# Designing a nanobody against a clostridial alpha-E domain-containing protein

Let's begin with a tryptophan. It sits on a helix of our target, an alpha-E domain-containing protein from Clostridia, and offers a binder both a broad ring and a hydrogen-bond donor. Every structure and binding outcome here is computed, not measured.

Here is the target: MGIITLEKSDHLFWLGRYTERVHTTLKMYLKSSDRMIDSDPNYYAEYCKKIGITNIYGSRENFVKTYPFDESDPNSIISNLNRAYDNAIVMRDYIGTETMAYIQLAIDDIKTAERGDTPLADLMLAIDHILAFWGCVNDLIDDEQIRNIIKLGKGVERIDLYLSLNRCVSDIQKEYRRMKQFLAKSLMRYDESVLYTMDNMLSQYEFDYMNVRNLLRNLFVVSQ

And here is our starting nanobody: QVQLVESGGGLVQAGGSLRLSCGASGTNLTFTTMGWYRQASGKQRELVASIRISGSTKYADSVKGRFTISRDNAKNTVYLQMNSLKPEDTAVYYCKAETYTLLGPVDYWGQGTQVTVSS

Modelled complex:
Amino acid sequence: MGIITLEKSDHLFWLGRYTERVHTTLKMYLKSSDRMIDSDPNYYAEYCKKIGITNIYGSRENFVKTYPFDESDPNSIISNLNRAYDNAIVMRDYIGTETMAYIQLAIDDIKTAERGDTPLADLMLAIDHILAFWGCVNDLIDDEQIRNIIKLGKGVERIDLYLSLNRCVSDIQKEYRRMKQFLAKSLMRYDESVLYTMDNMLSQYEFDYMNVRNLLRNLFVVSQ
Amino acid sequence: QVQLVESGGGLVQAGGSLRLSCGASGTNLTFTTMGWYRQASGKQRELVASIRISGSTKYADSVKGRFTISRDNAKNTVYLQMNSLKPEDTAVYYCKAETYTLLGPVDYWGQGTQVTVSS
């Protein structure tokens, strides 16, 4: 198999990143919605901060009502899922129709949840379809490079989100080891000195999460 | 380098029509989300219409039913058909392209084309 072009690899990478972003943020939305009802009406503002989005919602009620569904909000769940779908369309000849269709089904679930009487059940179905998408990536995409570029996007996004969510060090280290396997098989260009620095930092018991996020952002800035 | 060039602007009487074109070089519009924005004198730039890679479109409420965004991927061009023009539509119209790098989406803007609707 020949080397995939940089443009195509960008689309596969962001397909993986946006799909993982939707998965994690949608799960957190469901958890945050329950806790906001039960404990603290301002809790939604802390979750916006943790997932790194600007709080434009003004209230718990407006956040719950609009965040999954507002296509005019570039940070909304549906907007991120539409971006995943756009990247899948570009790459449909490489990932296959079934793989792409599960993203479309998840979009349909979110739209049904906005209009329907059982929004929680419909949003949970979107999560199931995202999981089916990953099943297709793992089982139906035979090209090792293509499969691992998508999985690299997932891995990078998950590390970034886990750092922002203040997950424990061992969770970060586990996802970093997985990401390196995907990186090696993806044949993506990266800054070897940045990876070396990340290896040293992530081998320790403690490290500065913001420094790791900055390194991760620079990992793919290829310069000579 | 990505360049976007708008054309088709001009002076038109209220009720008339114009078709704006945005030609691109340095990128393949098949792989981009495209949009038209406008900025009236003294106002902030606002979204008029957008078209996603999927073909899905979105319109500002003020132009729904009157304006249509479309693309011709073979010509690497996006269009804005503006019908039933009103004096309120007078603005500089800008084309925007969103493309992807490994660092994320990047926006590119054209220089703009003036549309003036006289009463």

Numbering is sequential along each chain and follows no antibody scheme. The nanobody's CDR3 loop meets that tryptophan, Trp14, while CDR2 lies around target Asp86 and CDR1 touches target Val90. Each candidate is built on, and compared with, the best design so far, our reference.

1. We start with I53V/L102Y, and predicted affinity increases. In CDR2, Val53 keeps isoleucine's contacts with target Asp86 and Ile89 and adds Val90. In CDR3, Tyr102 gives up target Phe13 and Met188 but adds a backbone hydrogen bond to Asp10 beside the one to Trp14. Elsewhere, binder Arg52 loses its hydrogen bond to target Asn82, and binder Leu103 leaves target Val221. We carry both mutations forward, unable to credit either alone.

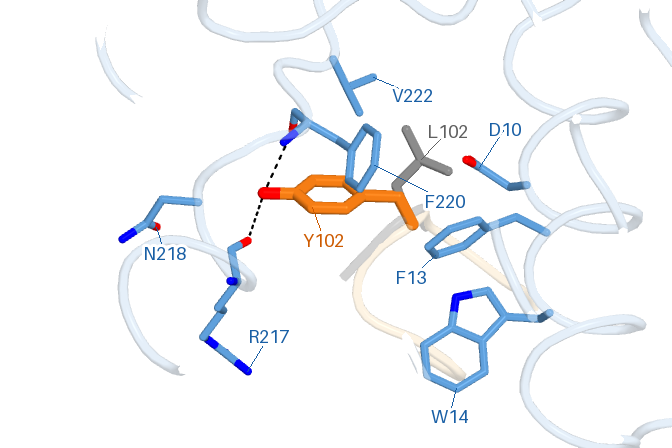
L102Y near target Asp10, Trp14 and Phe220, with the old side chain gray, the new one orange and target residues blue. In every panel, a dashed line is a polar contact in that particular model; the text counts only contacts that most of the models share.

2. R52K/Y100I is predicted to weaken binding greatly. In the reference, Arg52 forms a salt bridge with target Asp86, and Tyr100 nestles among target His11, Trp14, Tyr18 and Asn87. Lysine keeps the charge without arginine's forked tip, and isoleucine has no ring. Either could matter, but this candidate cannot be placed reliably on the target.

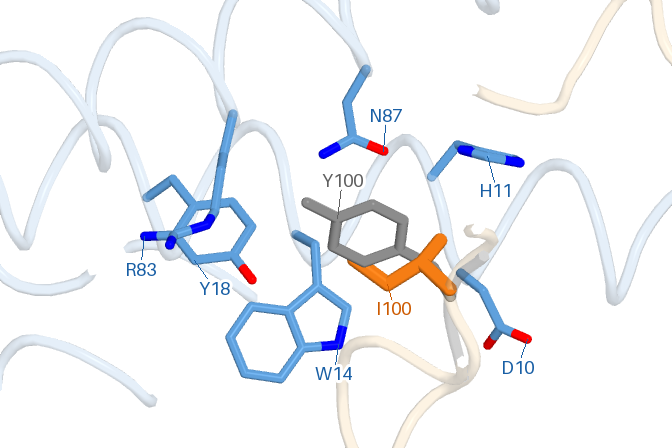
Y100I amid target His11, Trp14, Tyr18 and Asn87.

3. With E98W/P105V, the modelled interaction gets much weaker. In the reference's CDR3, Glu98 pairs with target Arg83, while Pro105 grazes Arg83 and Tyr18. No dependable binding geometry emerges, so we can only suspect the lost charge pair or the loss of proline's stiffness.

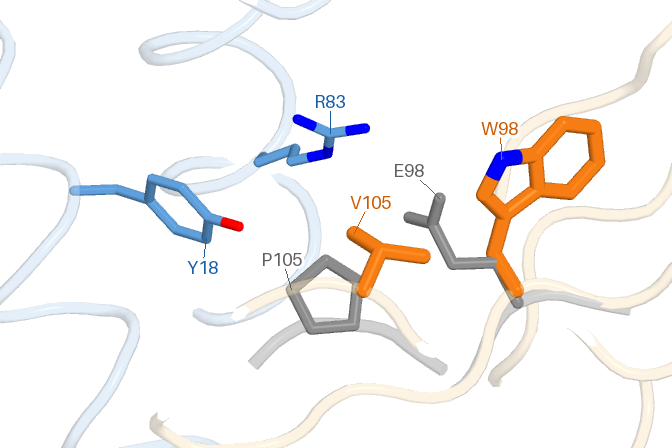
E98W/P105V, laid onto the reference's pose, near target Tyr18 and Arg83.

4. F31L/Y102A is expected to enhance affinity. In CDR1, Leu31 rests on target Val90 as phenylalanine does. Ala102 gives up target Phe220 yet keeps the backbone hydrogen bonds to Asp10 and Trp14, which suggests that a large side chain is dispensable here. Both mutations join the reference.

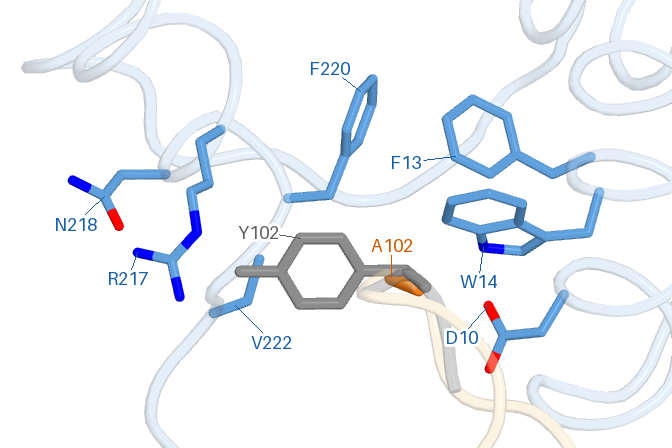
Y102A beside target Asp10, Trp14 and Phe220.

5. Next comes L31M/G104S, and predicted affinity decreases sharply. The nanobody changes position: residue 31 moves from target Val90 to Asp10, His11 and Trp14. Where Gly104 only brushes target Trp14, serine bonds to the backbone of target Gly52. Binder Ala102 also loses its bond to Trp14, so a displaced CDR3 may be the cost.

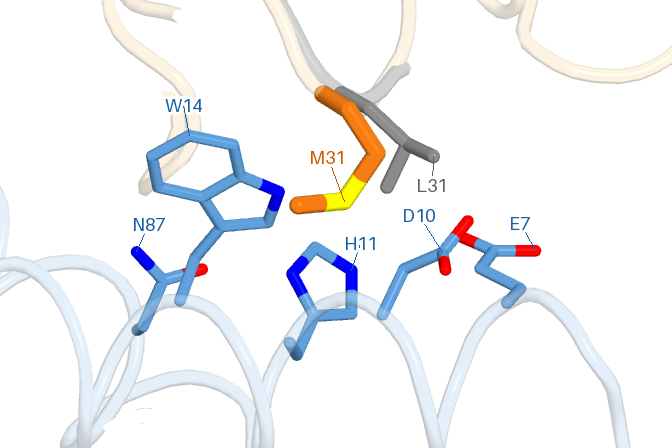
L31M near target Asp10, His11 and Trp14, with the old binder laid onto the new pose.

6. The V53Y candidate is expected to be a much weaker binder. Tyrosine still touches target Ile89 and Val90 but loses Asp86, while binder Leu31 picks up target Glu7. This mutation stands alone, and I infer that the ring is too bulky to sit where valine does.

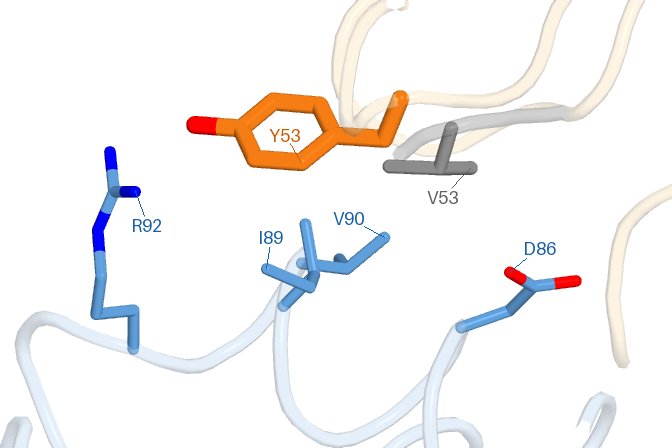
V53Y beside target Asp86, Ile89 and Val90.

7. T33L is predicted to strengthen binding greatly. Thr33, in CDR1, only skims target Asp86, and leucine makes no lasting target contact. But consider its neighbours: Leu29 now lies against target Glu7, and Thr30 hydrogen-bonds to that glutamate through backbone and side chain, although Leu31 leaves target Val90. Leucine probably acts indirectly, by reshaping the loop. This becomes our reference.

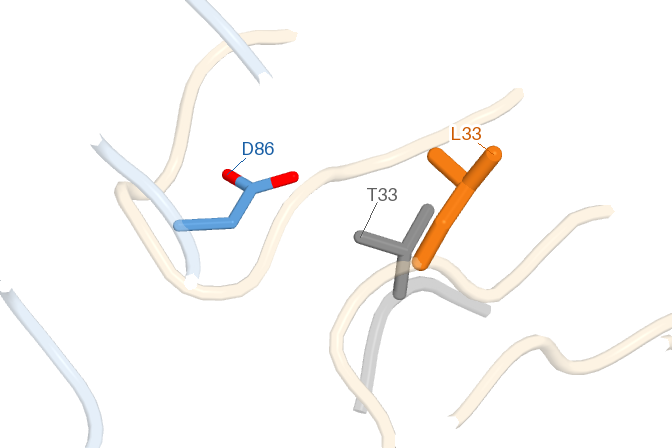
T33L with target Asp86.

8. L29I/G104D is expected to reduce affinity substantially. Leu29's contact with target Glu7 and Gly104's faint one with target Trp14 disappear, and neither replacement finds a steady partner. The nanobody shifts, its Leu31 moving onto target Asp10 and His11, and its Thr30 losing the backbone bond to Glu7. Both candidates that replace Gly104 shift, so CDR3 may need glycine's flexibility, though neither isolates it.

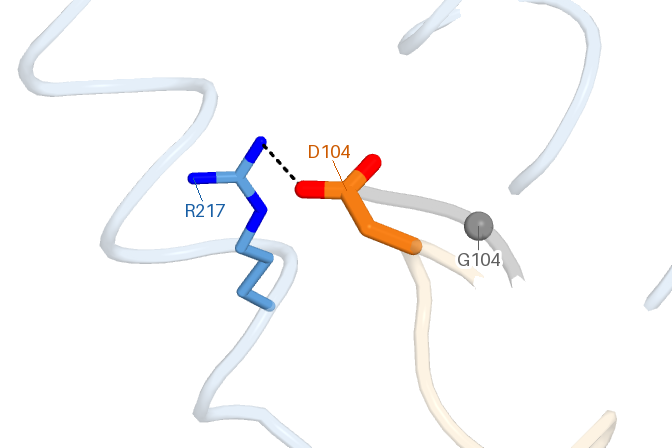
G104D near target Arg217, with the old binder laid onto the new pose.

9. For V53H/S54N, predicted affinity falls steeply. Of valine's target partners, His53 keeps only Val90, and Asn54 trades serine's contact with target Tyr85 for a glancing one with Ile89. Binder Leu29 and Thr30 also release target Glu7, and its new contacts with binder Thr27 and Leu31 apparently cannot compensate.

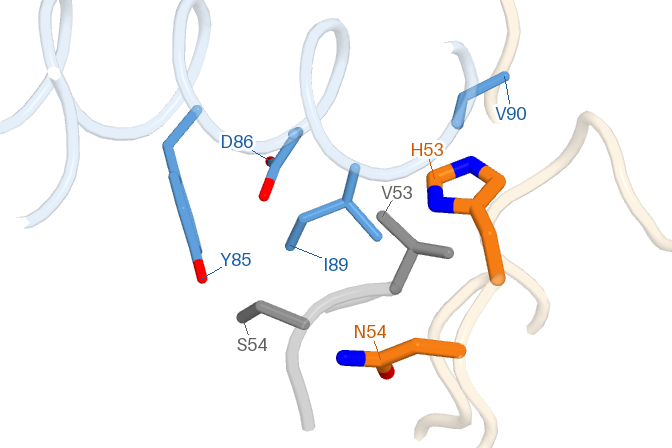
V53H/S54N beside target Tyr85, Asp86, Ile89 and Val90.

10. With E98I/L103Y, the modelled interaction gets weaker. Ile98 removes a negative charge near target Asp86, but also the salt bridge to Arg83, and binder Pro105 slips off that arginine. Leu103 is back on target Val221 in the reference; tyrosine instead meets Val222 and bonds to the backbone of Phe220. The losses at Arg83 plausibly outweigh these gains.

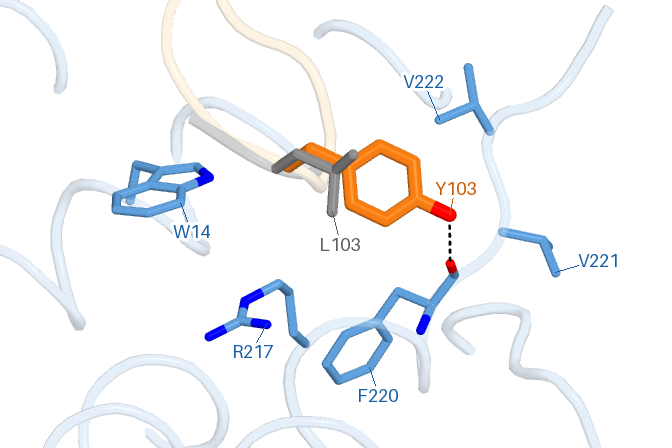
L103Y near target Phe220, Val221 and Val222.

11. T32I/Y100F is predicted to weaken binding. Both side chains actually gain partners: Ile32 adds target His11 and Asn87 to Asp86, and Phe100 keeps tyrosine's contacts and adds target Arg83. However, binder Thr30 loses target Glu7 and Val90, which may cost more than the extra packing returns.

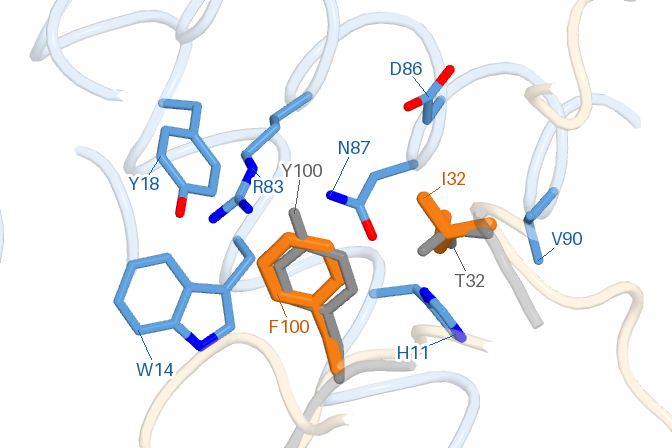
T32I/Y100F among target His11, Trp14, Arg83, Asp86 and Asn87.

12. V53I/A102L restores the starting residues at these positions, and predicted affinity decreases greatly. Ile53 has the same target partners as valine. Leu102 reaches target Phe13, Met188 and Phe220 but loses the backbone bond to Asp10, while binder Leu29 and Thr30 leave target Glu7. Again, added hydrophobic contact seems a poor exchange for hydrogen bonds.

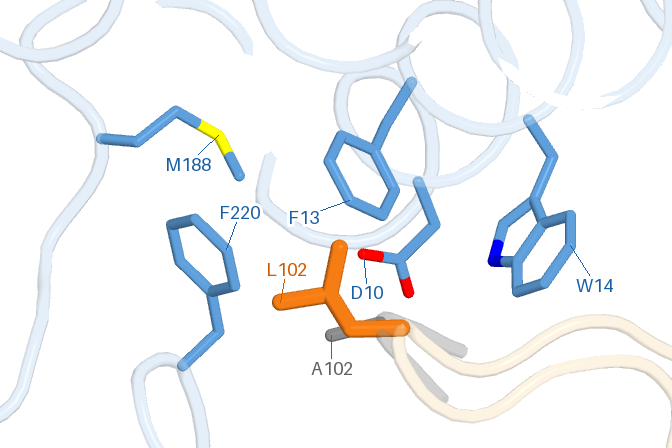
A102L among target Asp10, Phe13, Trp14, Met188 and Phe220.

13. The T32S/V53H candidate is expected to be a far weaker binder. Both positions let go of target Asp86, and His53 again holds only target Val90. Binder Thr27 and Leu31 once more replace Leu29 and Thr30 at target Glu7. The repeated pattern points to histidine, though it is never tried alone.

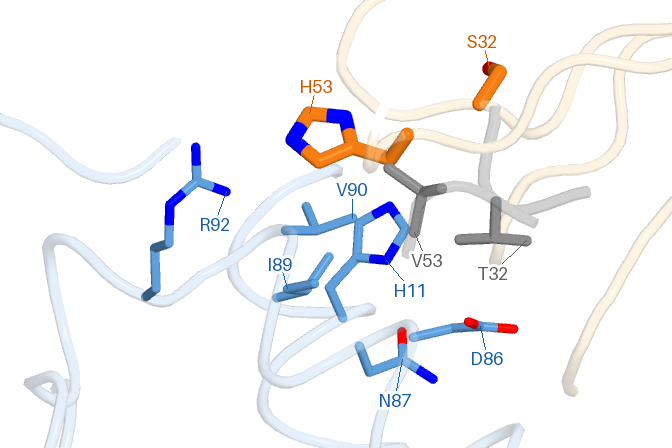
T32S/V53H near target Asp86, Ile89 and Val90.

14. S54T/A102D is expected to reduce affinity severely. In the reference, Ser54 touches target Tyr85 and Ala102 bonds to target Asp10 and Trp14. An aspartate so near Asp10 could be repelled, but the modelled complex is too uncertain to tell us.

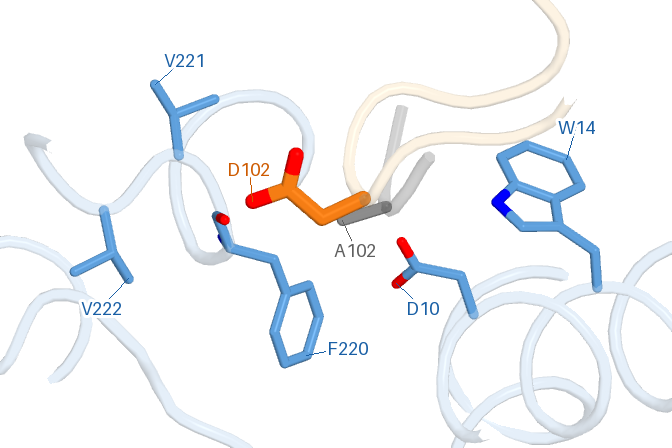
A102D near target Asp10 and Trp14.

Our best design is therefore candidate 7, carrying F31L/T33L/I53V/L102A. Its interface is confidently modelled, and it is predicted to bind far more strongly than the starting nanobody.

Here is its sequence: QVQLVESGGGLVQAGGSLRLSCGASGTNLTLTLMGWYRQASGKQRELVASIRVSGSTKYADSVKGRFTISRDNAKNTVYLQMNSLKPEDTAVYYCKAETYTALGPVDYWGQGTQVTVSS

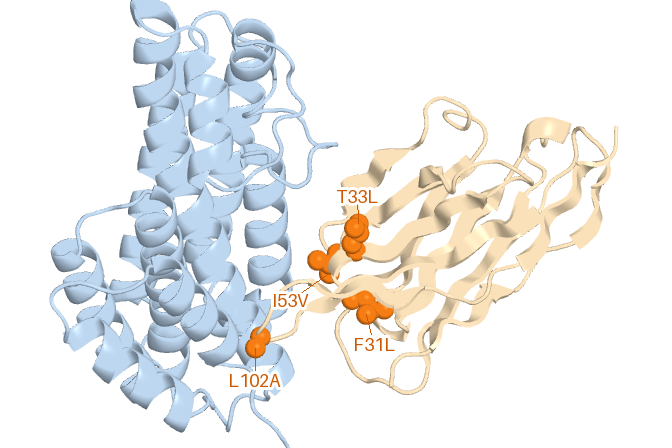
The final complex, with the target pale blue, the binder pale orange and side chains that differ from the start as orange spheres.

So what does this target want? In CDR3, the predictions favor Tyr100's ring among target His11, Trp14 and Tyr18, backbone hydrogen bonds from Thr101 and a small Ala102 around Trp14, and an acidic Glu98 facing target Arg83. In CDR2, they favor Arg52 paired with target Asp86, compact Val53 against target Ile89 and Val90, and small Ser54 beside target Tyr85. In CDR1, they favor Thr32 on target Asp86, and Leu29 and Thr30 on target Glu7, apparently supported by Leu33.

They argue against rings at binder position 53 and, less certainly because the mutations come in pairs, against replacing Gly104 or putting leucine or aspartate at 102. Above all, be wary of extra packing that costs the hydrogen bonds to target Glu7, Asp10 and Trp14.